# Shaping a minibinder for Ribonuclease Z

Our target was Ribonuclease Z from Oscillospiraceae.

Target sequence: MNLIVVLDDRNGMLFNHRRQSRDRVLTDRILEISGGKLTVDSYTAELFDKTSADLQICANPLLTAKQGDWCFLETLSPAPVVQKIEKLVVYRWNRIYPSDLKFDLDLSVMKQISTTDFAGFSHEKITEEVYLP

Starting binder: QLSRREILRNFERETPRIPPGYFEQLRYQLASNDDEEDEEGGDGGKPFTLADFIKFIKHLQKEFGKLPKKFLEQLKAA

Predicted starting complex, target first:
């Protein structure tokens, strides 16, 4: 699967069952790179206009996503299925938010193949990093 | 007298050691209880309860130390 995550400066993903932030420019970018097809849970699905996206909504996107699928993950650690990752796209808020779930994959053992900054709607700078295992 | 938003704005101004993102996320979570106004909207779907707020405050105090007593009293009253 191709995995998308969004992290704060301390690799935080989530706080008290809620996403750290949202940004419509980022949401649009995620649809662009995934070709408009995403595997997500019901919480994450609410970020997207269902007329603009082809969503596979499931309880655990990490288990449902198949080879070549794009998975956008906000609520779980991907560590149990690290072997399943074909491409990792990390977005960074460039902010420090509260968190009680951290992204815990070791990026130093992956090959970073690109980094790009862009302006969000409510975030001055969002950073896109692309990794290959 | 003061709205919850005004209390939070004053607190943010008085505590520059707390990263702005903490207040940003708290306002984002509070917007989940309002159905209006916010350009980004709130988190959607889930009410932000008193228990959620208490958990947020405990998290702040664990990380940055005790908050001003005045702030806590104003929030309880609001």
């Amino acid at each position: 699967m191709n995995l998308i995550v969004v992290l704060d400066d301390r690799n935080g993903m989530l706080f008290n069952h809620r996403r750290q932030s949202r940004d419509r420019v980022l949401t649009d970018r995620i649809l662009e790179i995934s070709g408009g097809k995403l595997t997500v849970d019901s919480y994450t699905a609410e970020l997207f206009d269902k007329t603009s996206a082809d969503l596979q909504i499931c309880a655990n996107p990490l288990l449902t996503a198949k080879q070549g699928d794009w998975c956008f993950l906000e609520t779980l650690s991907p560590a149990p299925v690290v072997q399943k990752i074909e491409k990792l796209v990390v977005y960074r808020w460039n902010r420090i938010y509260p968190s009680d779930l951290k992204f815990d994959l070791d990026l130093s053992v992956m090959k970073q193949i690109s980094t790009t900054d862009f302006a969000g709607f409510s975030h001055e700078k969002i950073t896109e990093e692309v990794y290959l295992p | 007298q003061l709205s919850r938003r005004e209390i939070l704005r004053n607190f943010e101004r008085e505590t520059p050691r707390i990263p702005p993102g903490y207040f940003e996320q708290l306002r984002y979570q509070l917007a989940s209880n309002d159905d209006e106004e916010d350009e980004e909207g709130g988190d959607g779907g889930k009410p932000f309860t008193l228990a959620d707020f208490i958990k947020f405050i405990k998290h702040l105090q664990k990380e940055f130390g005790k908050l001003p007593k005045k702030f806590l009293e104003q929030l309880k009253a609001a």

Every structure and outcome here was computed, so take them as plausible predictions that no measurement has checked.

## The acidic contacts

The first variant modeled had leucine in place of Pro19, glutamate in place of Asp43 and alanine in place of Glu63, and it appeared to impair binding. In the starting binder, our first reference, Pro19 rested on the target's Ile96, Asp43 paired with the target's Arg18 and Arg19, and Glu63 with its Arg10. The variant could not be placed reliably, so contacts could not tell us which mutation hurt.

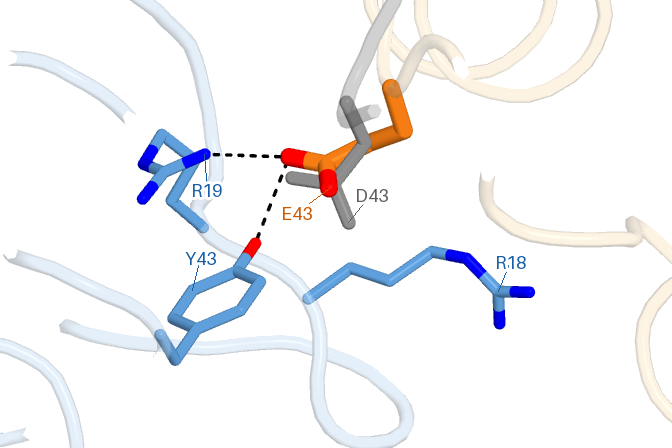
Glutamate in place of binder Asp43 near target Arg18, Arg19 and Tyr43, with the old side chain gray, the new one orange and target residues blue. Here and below, any dashes link polar atoms that lie close in one sampled model; a bond that most other predictions lack is treated as absent in the text.

For the variant with leucine in place of Glu24 and aspartate in place of Glu40, predicted affinity stayed about level. Leucine touched the target's Arg95 but gave up the salt bridge to it and a hydrogen bond to target Tyr97. Aspartate kept the salt bridge to target Arg24, though near the like charge of target Asp23. The reference stayed as it was.

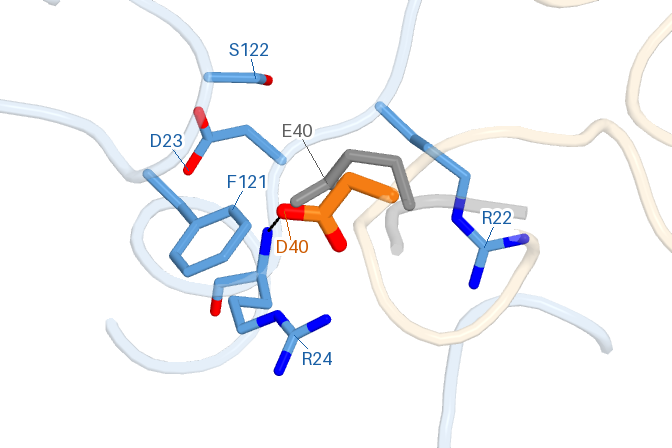
Aspartate in place of binder Glu40, with target Arg22, Asp23, Arg24 and Phe121.

## The patch around target Phe15 and Pro98

Swapped into the reference, alanine in place of Gly41 and threonine in place of Phe56 boosted predicted binding, and both were carried forward. The loop alanine made no lasting contact. On the binder's third helix, phenylalanine had covered the target's Phe15 and Pro98, whereas the smaller threonine reached only Phe15. The contacts did not explain the gain.

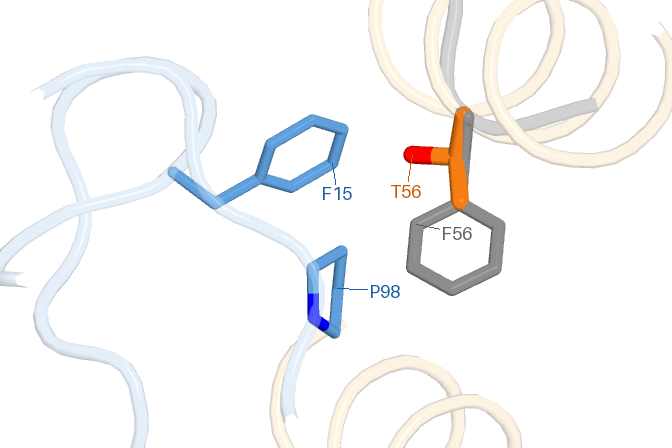
Threonine in place of binder Phe56, beside target Phe15 and Pro98.

Modeled next was phenylalanine in place of Gln25, which appeared to enhance binding and joined the reference. From the second helix, glutamine had touched the target's Gln20 and Pro98; the ring kept both and added target Phe15. The binder's His59 also reached that proline. This mutation came alone, so it earned the credit, probably because an aromatic ring suited the nonpolar patch better than an amide did.

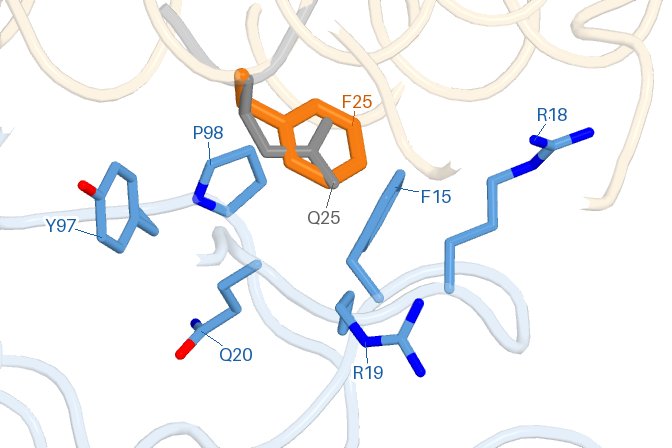
Phenylalanine in place of binder Gln25, among target Phe15, Gln20 and Pro98.

With isoleucine in place of Arg4, glutamine in place of Phe25 and phenylalanine in place of Tyr28, predicted affinity fell. Binder position 4 stayed clear of the target, and the ring at 28 kept its neighbors without the hydroxyl. Glutamine lost the contact with target Phe15, which made that reversal the likeliest cause.

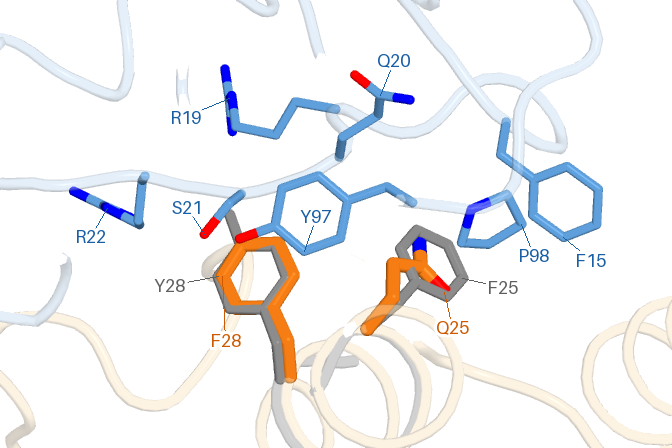
Phenylalanine in place of binder Tyr28 and glutamine in place of Phe25, near target Phe15, Gln20, Arg22 and Pro98.

## The binder's long loop and surrounding helices

Introduced together, lysine in place of Gly44 and alanine in place of Glu73 boosted predicted binding, giving a new reference. Neither original residue had held the target steadily. The loop lysine only grazed the target's Glu46, and the alanine, on the fourth helix, made no stable contact. A weak charge attraction was conceivable, but the contacts offered little explanation.

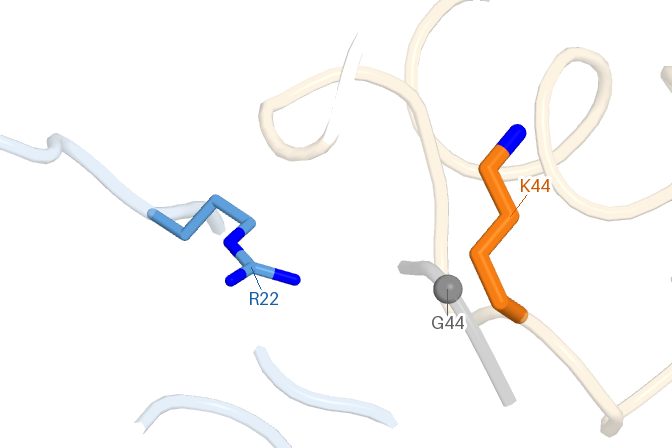
Lysine in place of binder Gly44, with target Arg22.

The next variant modeled had glycine in place of Lys44 and arginine in place of Thr56, and it appeared to impair binding severely. Arginine kept threonine's contact with the target's Phe15 and added its Asn16, while binder Lys46 stopped leaning on target Arg18. A long, positive side chain may have been unwelcome beside this arginine-rich surface, although removing the lysine could also have contributed.

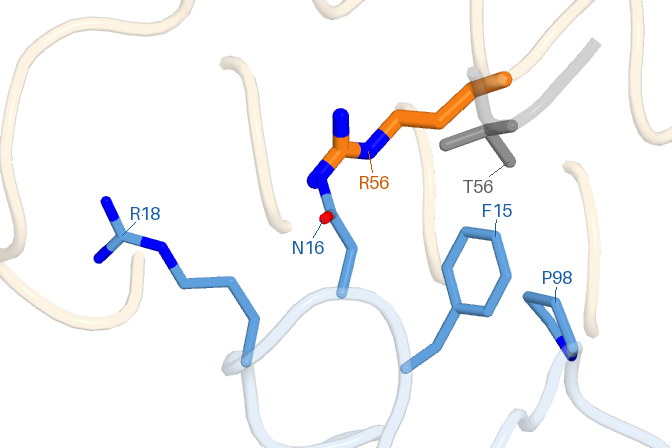
Arginine in place of binder Thr56, near target Phe15, Asn16 and Arg18.

For the variant with isoleucine in place of Phe11, valine in place of Ile18 and aspartate in place of Glu36, predicted affinity rose, and all three entered the reference. None of these positions, in the first helix and loops, consistently touched the target before or after. The smaller side chains may have acted through the binder's own fold, but the contacts did not say.

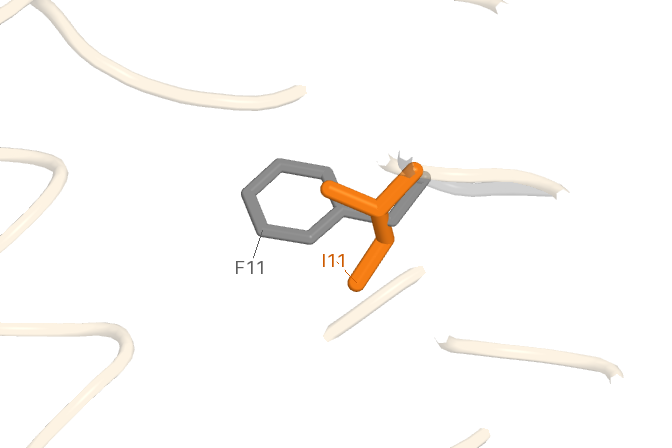
Isoleucine in place of binder Phe11, with no target residue close enough to draw.

## Target Ile96 and the arginines

Placed in the reference, leucine in place of Pro19 and arginine in place of Glu39 sharply weakened predicted binding. Leucine still lay against the target's Ile96, but binder Tyr22 no longer did. The backbone hydrogen bond from binder position 39 moved from target Arg22 to target Arg24. Turning a negative charge positive near two arginines plausibly hurt, though that mutation was never tested alone.

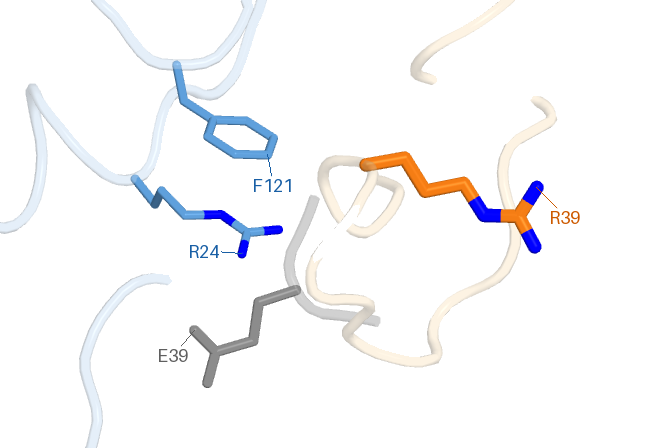
Arginine in place of binder Glu39 near target Arg24 and Phe121, with the old binder laid onto the new pose.

When methionine in place of Pro19 and tyrosine in place of Gln29 were modeled, they appeared to impair binding. Tyrosine kept glutamine's hydrogen bond to the backbone of target Arg19 but lost the one to target Arg18. Methionine still met the target's Ile96, while binder Tyr22 lost both that residue and its hydrogen bond to target Arg10. Either larger side chain might have unsettled the second helix.

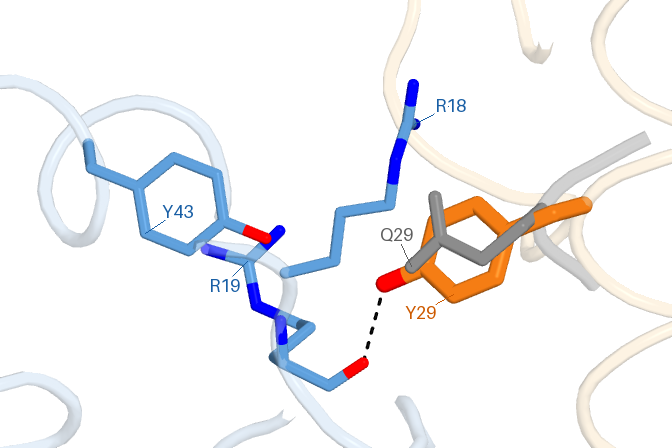
Tyrosine in place of binder Gln29, with target Arg18, Arg19 and Tyr43.

With isoleucine in place of Pro19, leucine in place of Gln29 and glutamate in place of Lys46, predicted affinity fell steeply. Isoleucine scarcely reached the target's Ile96, leucine could not make glutamine's hydrogen bonds, and glutamate lost lysine's contact with target Tyr43. You might expect an acid to suit target Arg18, but that arginine lost binder Phe48 and traded its salt bridge with binder Asp52 for one with Asp43. The network around it seemed disturbed.

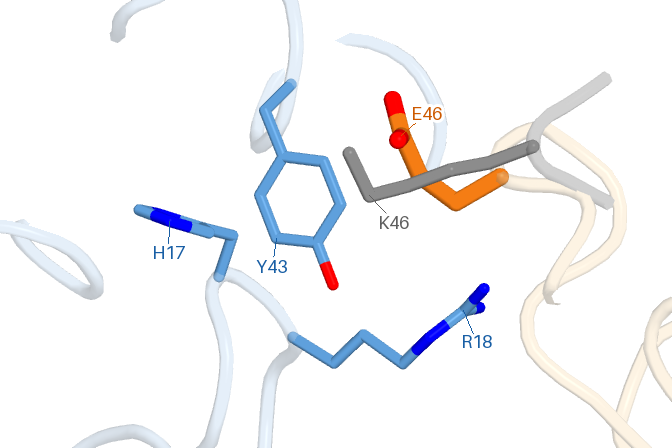
Glutamate in place of binder Lys46, beside target His17, Arg18 and Tyr43.

Swapped into the reference, asparagine in place of Asp43 and leucine in place of Glu63 impaired predicted binding. Asparagine hydrogen-bonded to the target's Arg19 and Tyr43 but lacked the charge for aspartate's salt bridge. Leucine only brushed target Arg10, with which glutamate had paired. Losing two salt bridges was the likely cost, though we could not divide it between them.

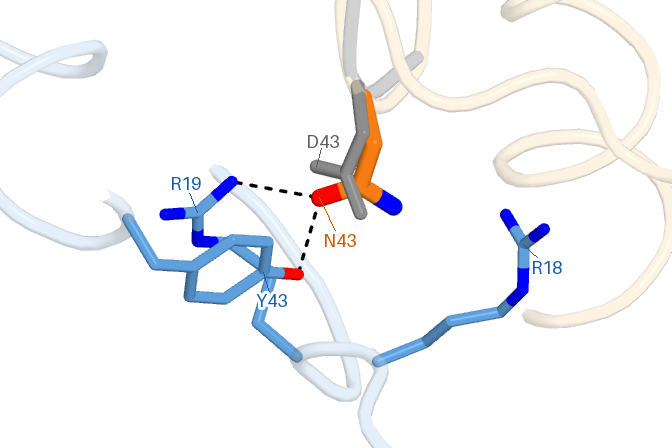
Asparagine in place of binder Asp43, with target Arg18, Arg19 and Tyr43.

## The nonpolar surface from target Phe15 to Ile96

Another modeled variant carried phenylalanine in place of Ile11, lysine in place of Leu50 and phenylalanine in place of Thr56, and it appeared to weaken binding. Binder positions 11 and 50 made no lasting contact either way. The restored ring at 56 touched the target's Pro98 as well as its Phe15. Once again, that extra contact belonged to the less favored design, and the contacts left the result unexplained.

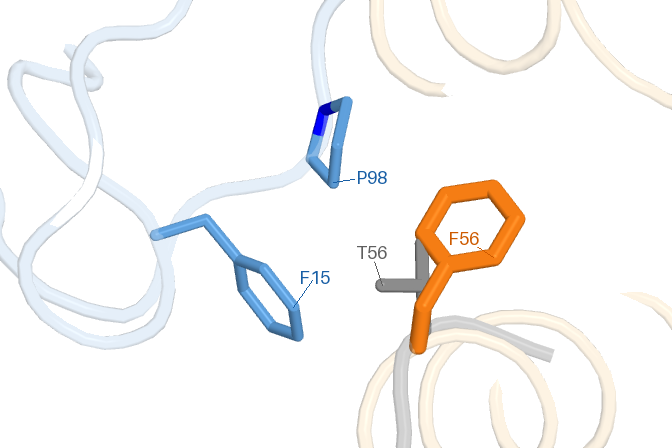
Phenylalanine in place of binder Thr56, beside target Phe15 and Pro98.

For the variant with leucine in place of Phe25 and tyrosine in place of Lys46, predicted affinity dropped far below that of the reference. Leucine touched the same three target residues, though perhaps less snugly than a flat ring. Tyrosine kept the contact with target Tyr43 and the backbone hydrogen bond to target Arg18, but no longer lay against that arginine. Either mutation could have been responsible.

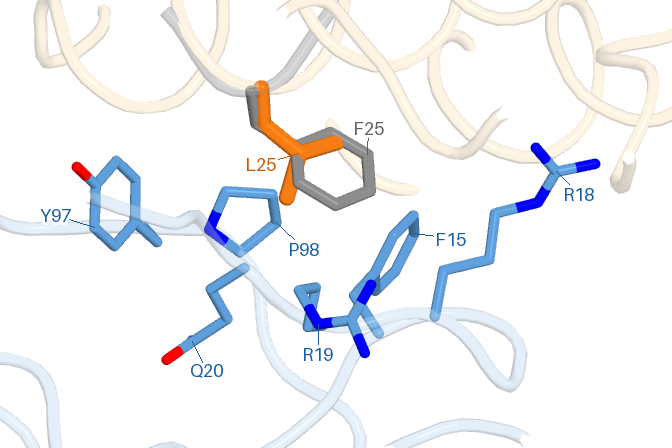
Leucine in place of binder Phe25, among target Phe15, Gln20 and Pro98.

Introduced alone, serine in place of Pro19 did not appreciably alter predicted binding, so the reference kept proline. Serine preserved the contact with the target's Ile96 and added a hydrogen bond to its backbone. Elsewhere, two hydrogen bonds appeared, while the one from binder Tyr22 to target Arg10 vanished. Proline itself therefore seemed dispensable.

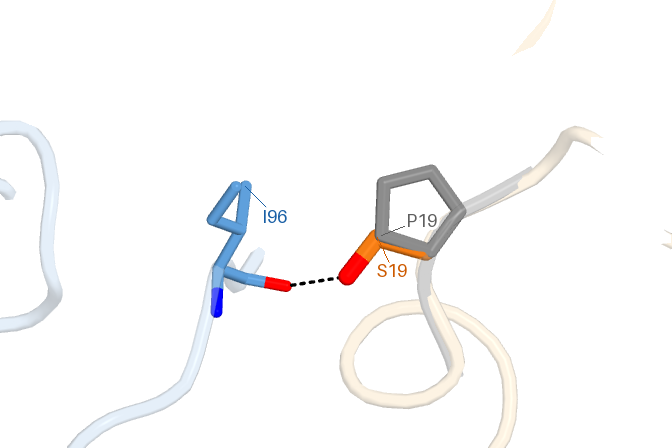
Serine in place of binder Pro19, next to target Ile96.

Modeled together, phenylalanine in place of Tyr22 and aspartate in place of Phe25 appeared to impair binding greatly. Tyrosine had hydrogen-bonded to the target's Arg10 and rested on its Ile96, Tyr97 and Pro98, while binder Phe25 had covered target Phe15, Gln20 and Pro98. No trustworthy arrangement of the new complex emerged. Since the previous variant had tolerated losing that hydrogen bond, putting a charge against the nonpolar patch was the stronger suspect.

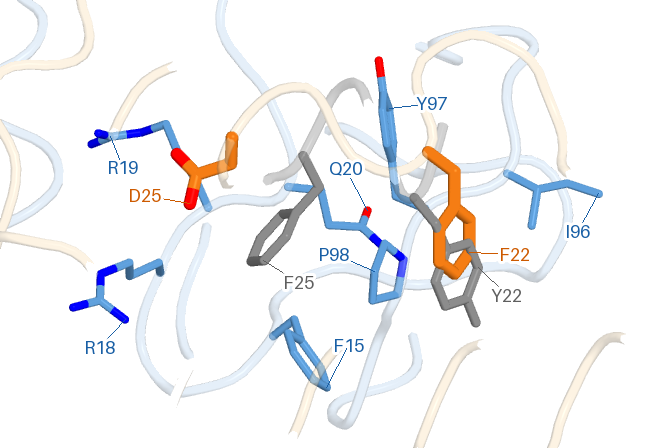
Phenylalanine in place of binder Tyr22 and aspartate in place of Phe25, near target Phe15, Ile96, Tyr97 and Pro98.

## The whole interface

The best design was the last reference, predicted to bind far better than the starting binder. It had acquired Ile11, Val18, Phe25, Asp36, Ala41, Lys44, Thr56 and Ala73.

Final binder: QLSRREILRNIERETPRVPPGYFEFLRYQLASNDDDEDEEAGDKGKPFTLADFIKTIKHLQKEFGKLPKKFLAQLKAA

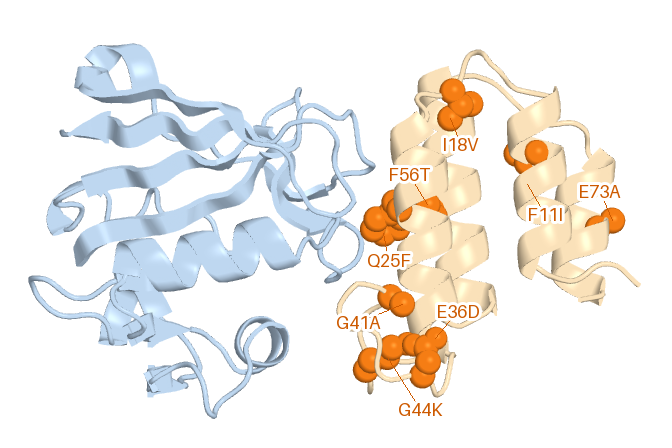
The final complex, with the target pale blue, the binder pale orange and side chains that differ from the start as orange spheres.

So what did this target want? The predictions favored aromatic side chains on the binder's second helix. Phe25, against the target's Phe15 and Pro98, was the only gain traced to a single mutation, and binder Tyr22 covered the neighboring stretch from target Ile96 to Pro98. At binder position 56, designs with the small threonine fared better than those with phenylalanine or arginine, always alongside other mutations.

Around the target's arginines, the predictions favored acids and hydrogen-bonding groups: binder Asp43, Asp52 and Glu63 paired with target Arg19, Arg18 and Arg10, respectively. The binder's Gln29 amide and long Lys46 side chain also helped enclose target Arg18.

The warnings came from combined mutations, so they were less certain. The predictions disfavored designs that gave up the binder's ring at 25, neutralized its acids at 43 and 63, replaced Gln29 or Lys46, put arginine at 39 or 56, or carried a larger hydrophobic side chain at 19.